A binder for this site on the DNA-binding transcriptional repressor MarR from Mycobacteriales must match two kinds of surface: a helical face rich in small and polar residues, and adjoining strands and loops that mix arginines with glutamates. The starting design is an 87-residue minibinder with two helices. All structures and effects on binding described here are computed predictions, not measurements.

Target sequence: MGSGNTRSSALNSLQAEFRIQAVRTVTFHTAVAARLGITAADLSCLNVLSLEGPRTPGELAARIGITRGGAVTAMLDRLETAGHVHRRRDTADRRRVLVELDAARATELVSPLFQGMGAAVGARLAEYGDAELRLLRDMLAAVNEAAAEAIAELRDGR

Starting binder sequence: SKFKDLSPENKKLVLELAKLEYRYNFAERQLRKAKKRLKEAQEALAKDPDNEDAKEVIASAKKDIRFFTNFMKKTKKKYNKVAKKLQ

Computed backbone of the complex, before any changes:
Amino acid sequence: MGSGNTRSSALNSLQAEFRIQAVRTVTFHTAVAARLGITAADLSCLNVLSLEGPRTPGELAARIGITRGGAVTAMLDRLETAGHVHRRRDTADRRRVLVELDAARATELVSPLFQGMGAAVGARLAEYGDAELRLLRDMLAAVNEAAAEAIAELRDGR
Amino acid sequence: SKFKDLSPENKKLVLELAKLEYRYNFAERQLRKAKKRLKEAQEALAKDPDNEDAKEVIASAKKDIRFFTNFMKKTKKKYNKVAKKLQ
Repeated sequence: MGSGNTRSSALNSLQAEFRIQAVRTVTFHTAVAARLGITAADLSCLNVLSLEGPRTPGELAARIGITRGGAVTAMLDRLETAGHVHRRRDTADRRRVLVELDAARATELVSPLFQGMGAAVGARLAEYGDAELRLLRDMLAAVNEAAAEAIAELRDGR
Repeated sequence: SKFKDLSPENKKLVLELAKLEYRYNFAERQLRKAKKRLKEAQEALAKDPDNEDAKEVIASAKKDIRFFTNFMKKTKKKYNKVAKKLQ
């Protein structure tokens, strides 16, 4: 196992696991979206709202990578008709329209589709100590930031 | 103590407990958001008593708080029932 460079082998295997995880995540989200009768982009919108709270249509478009306003409007119309989201005025700035997750519907329809994956991953993570979990959290946060920068470069550099 | 060393039956129970915990934690996050939303809307209404959007947010937030409080209570009860089977 020990060539002369154990660190390089560990780094390579960790990077391979990130690629596998990315493929698995896309596949899982595609399956969840299919069970809900919505698109993967639609599910991404619901996930952003669940994670971050209410957002304007423009903020959502930016977060999920939709560049055409008509596509965002059509997506939000479908999601609102299906009862997954609601639009309201921002109480702090009533000129702004906020898109808001229907929390009860998400709890009844969406959360159950994620619970199995959440439980299986959680059971594996529970075997780690607190210091190890903090290290993993910090590492993943750094990777998330690097990914955000890479995405921005692709969008700017065409 | 490790998941891999559990019997098939105990593995099922541990996963069921983890699913219930996931659902509980999701509802707890929604409850916190509803309480924050309620507080912000009440502050907006205090600044402008004619703010009808704030009144609507107050009503919907109170409805959500009742829903999630009840949901969490029921989920915790089910969790405790399943947990007794593991002992």

Each design adds binder mutations to the best design so far and is compared with it. The first, Y22D, replaces a helix 1 tyrosine that rests against target F114, Q115 and G118. It is expected to reduce affinity and is not kept. The aspartate hydrogen-bonds to Q115 but reaches neither of the other two, and binder F26 loses target S111. A short carboxylate probably cannot cover the flat surface around a glycine as a ring does.

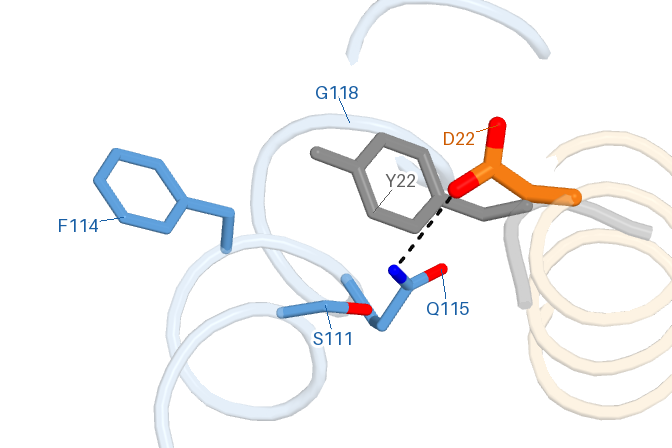
Y22D beside target S111, F114, Q115 and G118, with the old side chain in gray, the new in orange and target residues in blue. Throughout, dashed lines are the polar contacts of just the one model drawn; the text goes by what most predictions agree on, which may be fewer bonds.

S60R alters a helix 2 serine with no lasting target contact. Affinity is expected to be enhanced, making this the best design so far. The arginine grazes target H86 and E100, while binder R23 gains a hydrogen bond to target Q115. Its length and positive charge plausibly suit the nearby glutamate, although the contact is light.

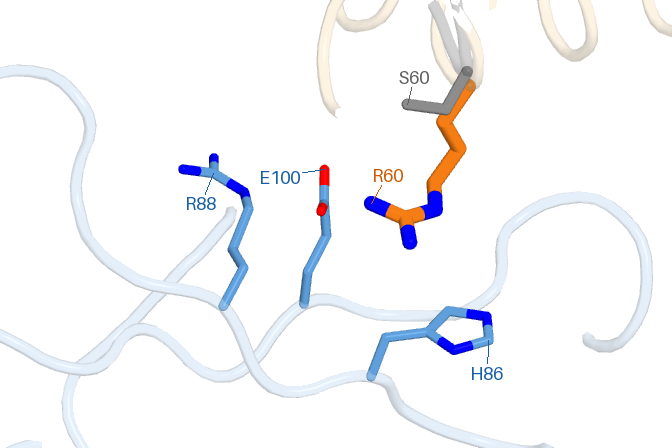
S60R with target H86, R88 and E100.

In A54Q+F71I, the original alanine skims target T91 and the phenylalanine lies against target T107. A large reduction in affinity is expected, and the pair is dropped. Q54 hydrogen-bonds to T91, but I71 loses T107; binder R23 and Q30 also lose target Q115 and A103, respectively, while the binder's N-terminus gains contacts. Loss of the ring's reach may be responsible, but neither mutation is tested alone.

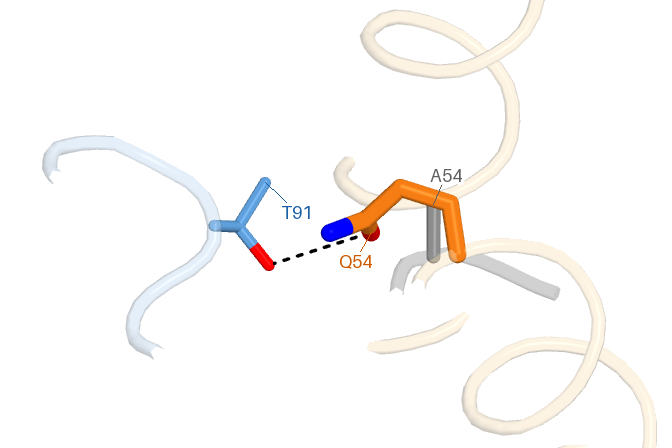
A54Q with target T91.

A18M+K19Y changes helix 1 neighbors that meet target A119 and Q115, respectively. This design is expected to reduce affinity and is set aside. Both contacts persist, with M18 adding target A123 and Y19 adding G116 and A119. The broader contact does not explain the result.

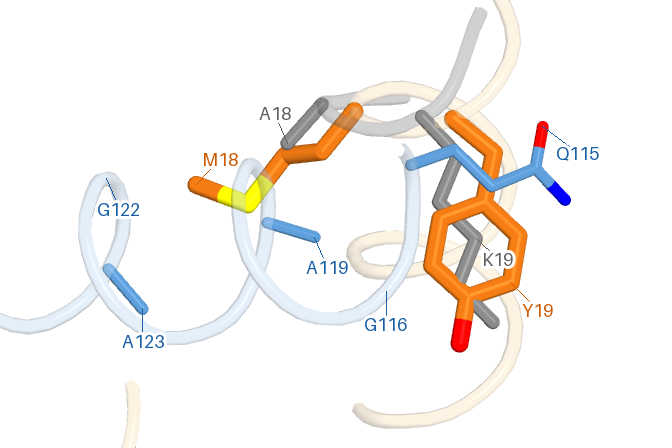
A18M+K19Y with target Q115, G116, A119, G122 and A123.

R32K+N80T involves one residue on each helix, neither in steady contact with the target. Predicted affinity is about the same, so neither mutation is retained. The new side chains also stay clear of the target, which probably explains the tolerance, although binder R23 loses its hydrogen bond to target Q115.

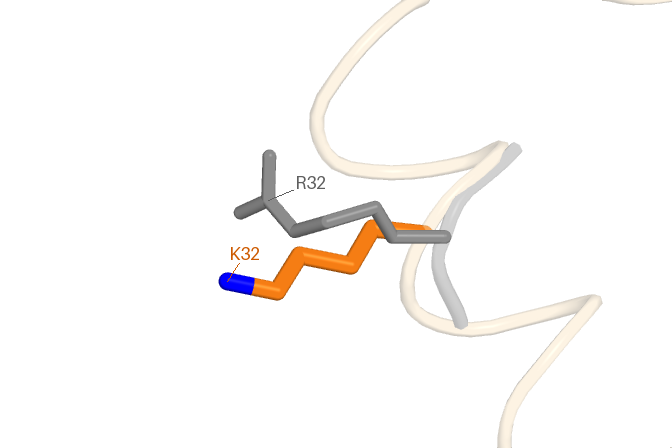
R32K, with no target residue near enough to draw.

N51E modifies a loop asparagine that brushes target T91 and R94. The expected effect is reduced affinity, and the asparagine stays. E51 forms a salt bridge with R94 but leaves T91. Binder D53 already pairs with that arginine, so a second carboxylate may bring more repulsion and desolvation cost than attraction.

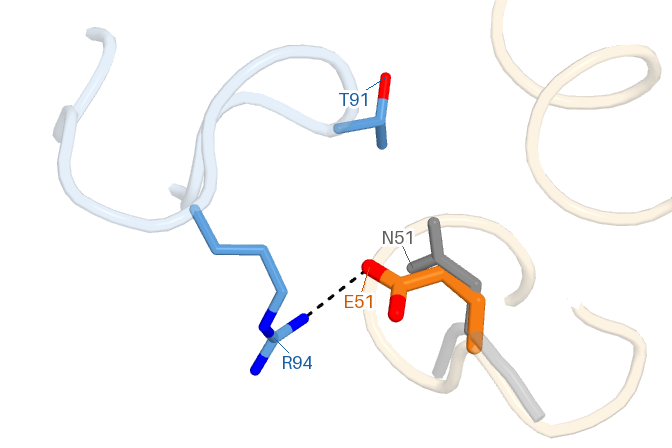
N51E with target T91 and R94.

Q30R replaces a helix 1 glutamine lying against target A103. It is expected to reduce affinity and is not carried forward. The arginine trades A103 for a hydrogen bond to the backbone of target S50, and binder R23 loses its packing against target Q115. The new bond may not repay these losses.

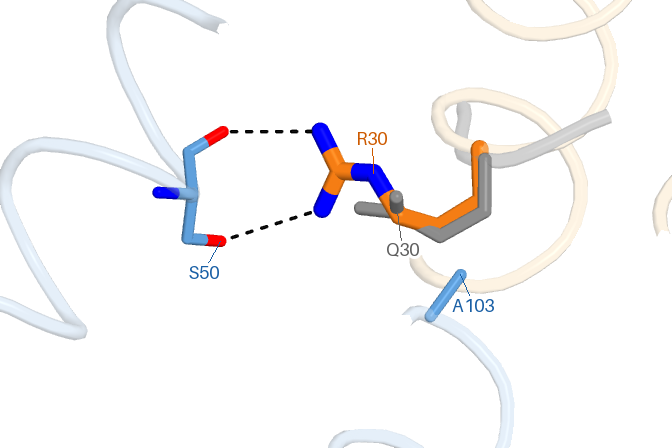
Q30R with target S50 and A103.

In R23I+D53L, the original arginine hydrogen-bonds to target Q115, while the aspartate touches target R89 and forms a salt bridge with R94. Reduced affinity is expected, leaving the S60R variant as the best design so far. I23 and L53 touch the same residues without the hydrogen bond or salt bridge. Hydrocarbon side chains probably suit these polar partners less well, though the two effects cannot be separated.

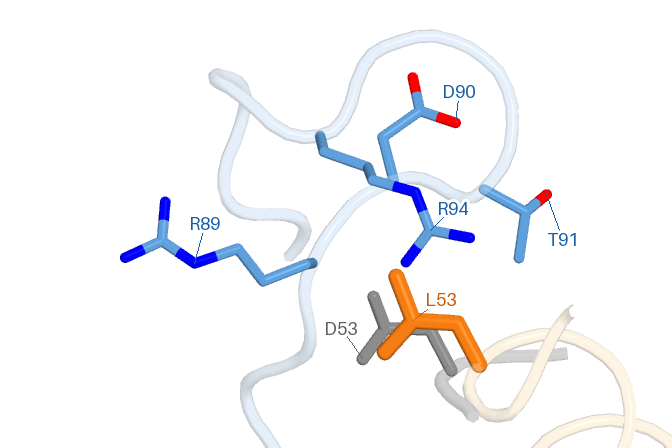
D53L with target R89, D90, T91 and R94.

K33H exchanges a helix 1 lysine that hydrogen-bonds to the backbone of target S50. The mutation is expected to enhance affinity and joins S60R in the best design so far. Histidine preserves that bond and also settles against target E52 and G53, suggesting that a compact polar ring fits where the target helix turns into a loop. Elsewhere, binder F3 and L15 gain target A123 and A119, binder R23 hydrogen-bonds to target S111, and binder F67 loses target E108.

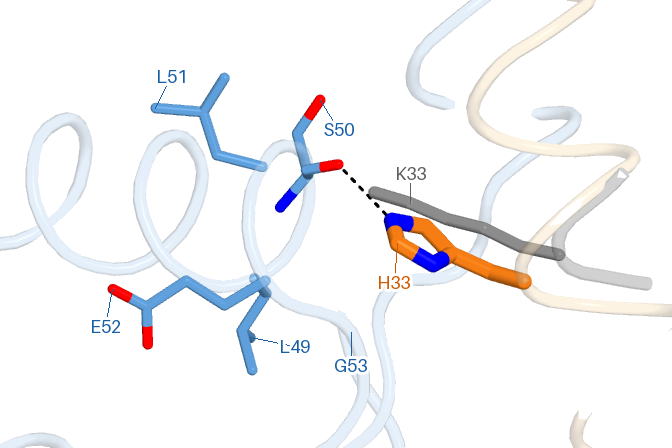
K33H with target L49, S50, L51, E52 and G53.

F3L changes a phenylalanine near the N-terminus that contacts target A123 and E127 and makes a backbone hydrogen bond to the latter. Little change in affinity is expected, and F3 remains. Leucine keeps only the hydrogen bond, and binder L15 loses target A119, so this peripheral packing appears to contribute little.

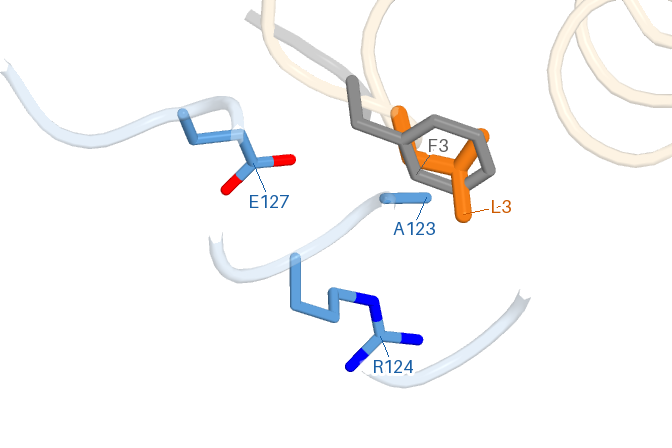
F3L with target A123, R124 and E127.

Next to it, K2Y replaces a lysine in glancing contact with target E127. Expected affinity is essentially unchanged, and the mutation is not adopted. Tyrosine lies more fully against E127, but contact from a potentially mobile terminus may be worth little.

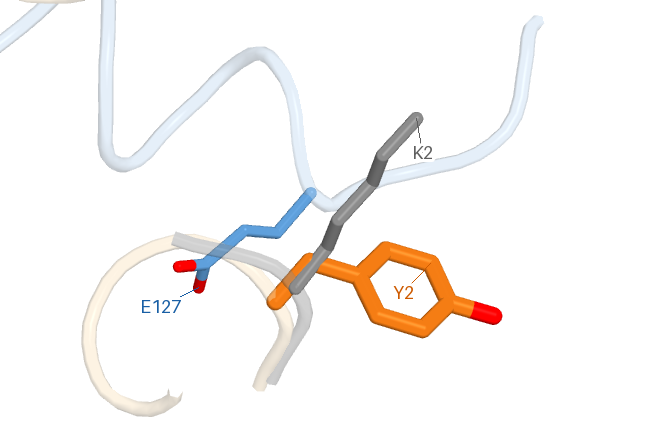
K2Y with target E127.

L17A+F68L alters a helix 1 leucine that makes no steady target contact and a helix 2 phenylalanine that meets target A103 and T107. Together they are expected to enhance affinity, and both enter the best design so far. A17 stays off the target and L68 keeps only A103. Binder D64 gains A103 as Q30 loses it, and binder F67 regains target E108. The smaller leucine may let helix 2 seat more favorably, but an indirect effect of L17A cannot be excluded.

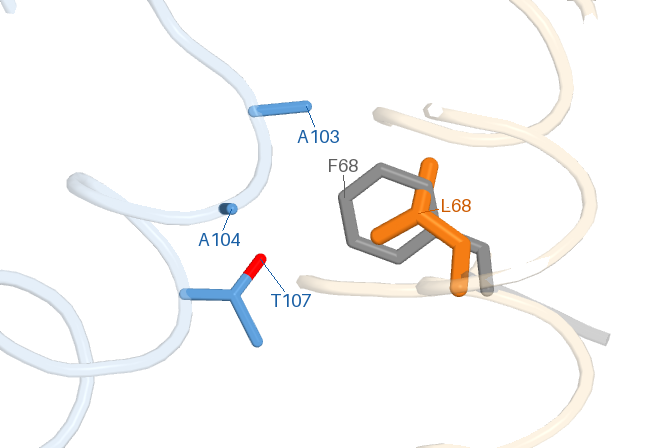
F68L with target A103, A104 and T107.

Y22F+A44Q revisits the tyrosine over target F114, Q115 and G118, along with an alanine beside target T91. Affinity is expected to hold roughly level, and the pair is not kept. F22 preserves the ring's contacts, Q44 touches T91 and target A92, and binder N51 and A54 also engage T91. Taken with Y22D, this suggests that the ring matters more than its hydroxyl.

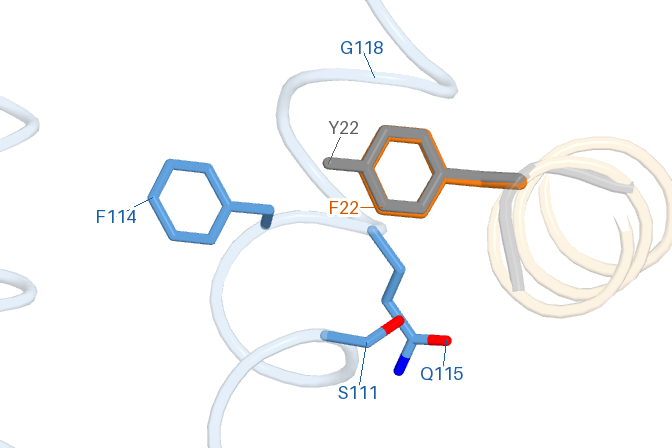
Y22F with target S111, F114, Q115 and G118.

In S1M+N25Q, the terminal serine only grazes target E127 and the helix 1 asparagine has no regular target partner. No appreciable change in affinity is predicted, and the best design so far stands. Neither replacement engages the target, consistent with a minor role for both positions.

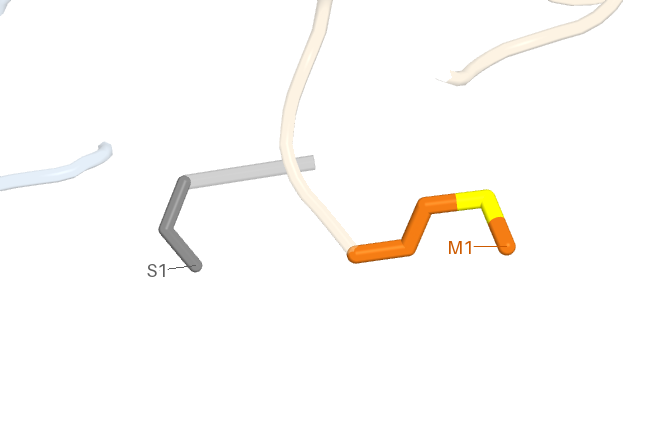
S1M, with the old binder overlaid on the new pose and no target residue near enough to draw.

D53N+R60A changes an aspartate that now simply rests against target R89 and an arginine that now touches target H86 and forms a salt bridge with E100. The design is expected to leave affinity about the same and is not adopted. N53 hydrogen-bonds to the backbone of R89, whereas A60 loses contact. The new bond may offset the lost salt bridge, or R60 may matter less in this background.

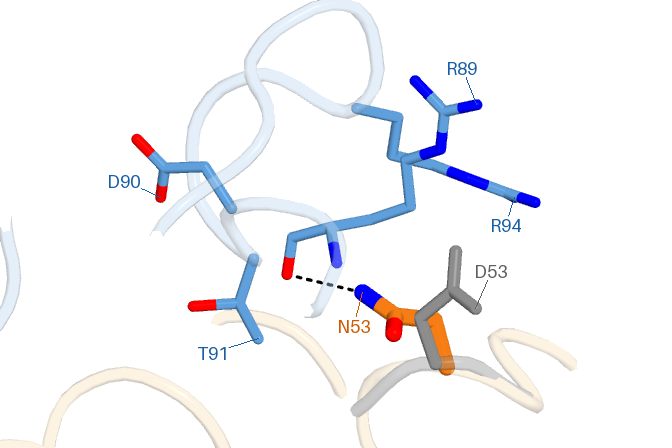
D53N with target R89, D90, T91 and R94.

The best design overall carries L17A+K33H+S60R+F68L. It is expected to enhance affinity greatly over the start, and its interface is predicted with confidence.

Final binder sequence: SKFKDLSPENKKLVLEAAKLEYRYNFAERQLRHAKKRLKEAQEALAKDPDNEDAKEVIARAKKDIRFLTNFMKKTKKKYNKVAKKLQ

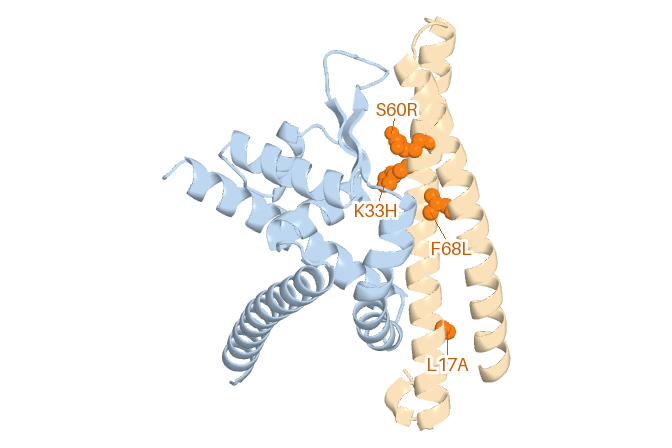
The final complex, with the target in pale blue, the binder in pale orange and side chains that differ from the start as orange spheres.

Along the target's helical face, the predictions favor an aromatic ring at binder position 22 over target F114, Q115 and G118, with polar R23 bonding nearby. Binder F26, F67 and F71 surround target T107. Leucine is favored at binder position 68, on evidence shared with L17A, and the combination of small A18 and K19 is preferred to the bulkier pair tried.

On the strands and loops, they favor histidine at binder position 33 against target S50 to G53. Binder R37 and R60 pair with target E100, although R60 is dispensable when accompanied by D53N. The N-terminal side chains and positions 25, 32 and 80 appear tolerant. The predictions argue against a short acid at 22, an added acid at 51, arginine at 30, hydrophobic replacement of R23 and D53 together, and especially A54Q+F71I. A new hydrogen bond or salt bridge is not enough by itself to raise predicted affinity, particularly when existing packing is lost.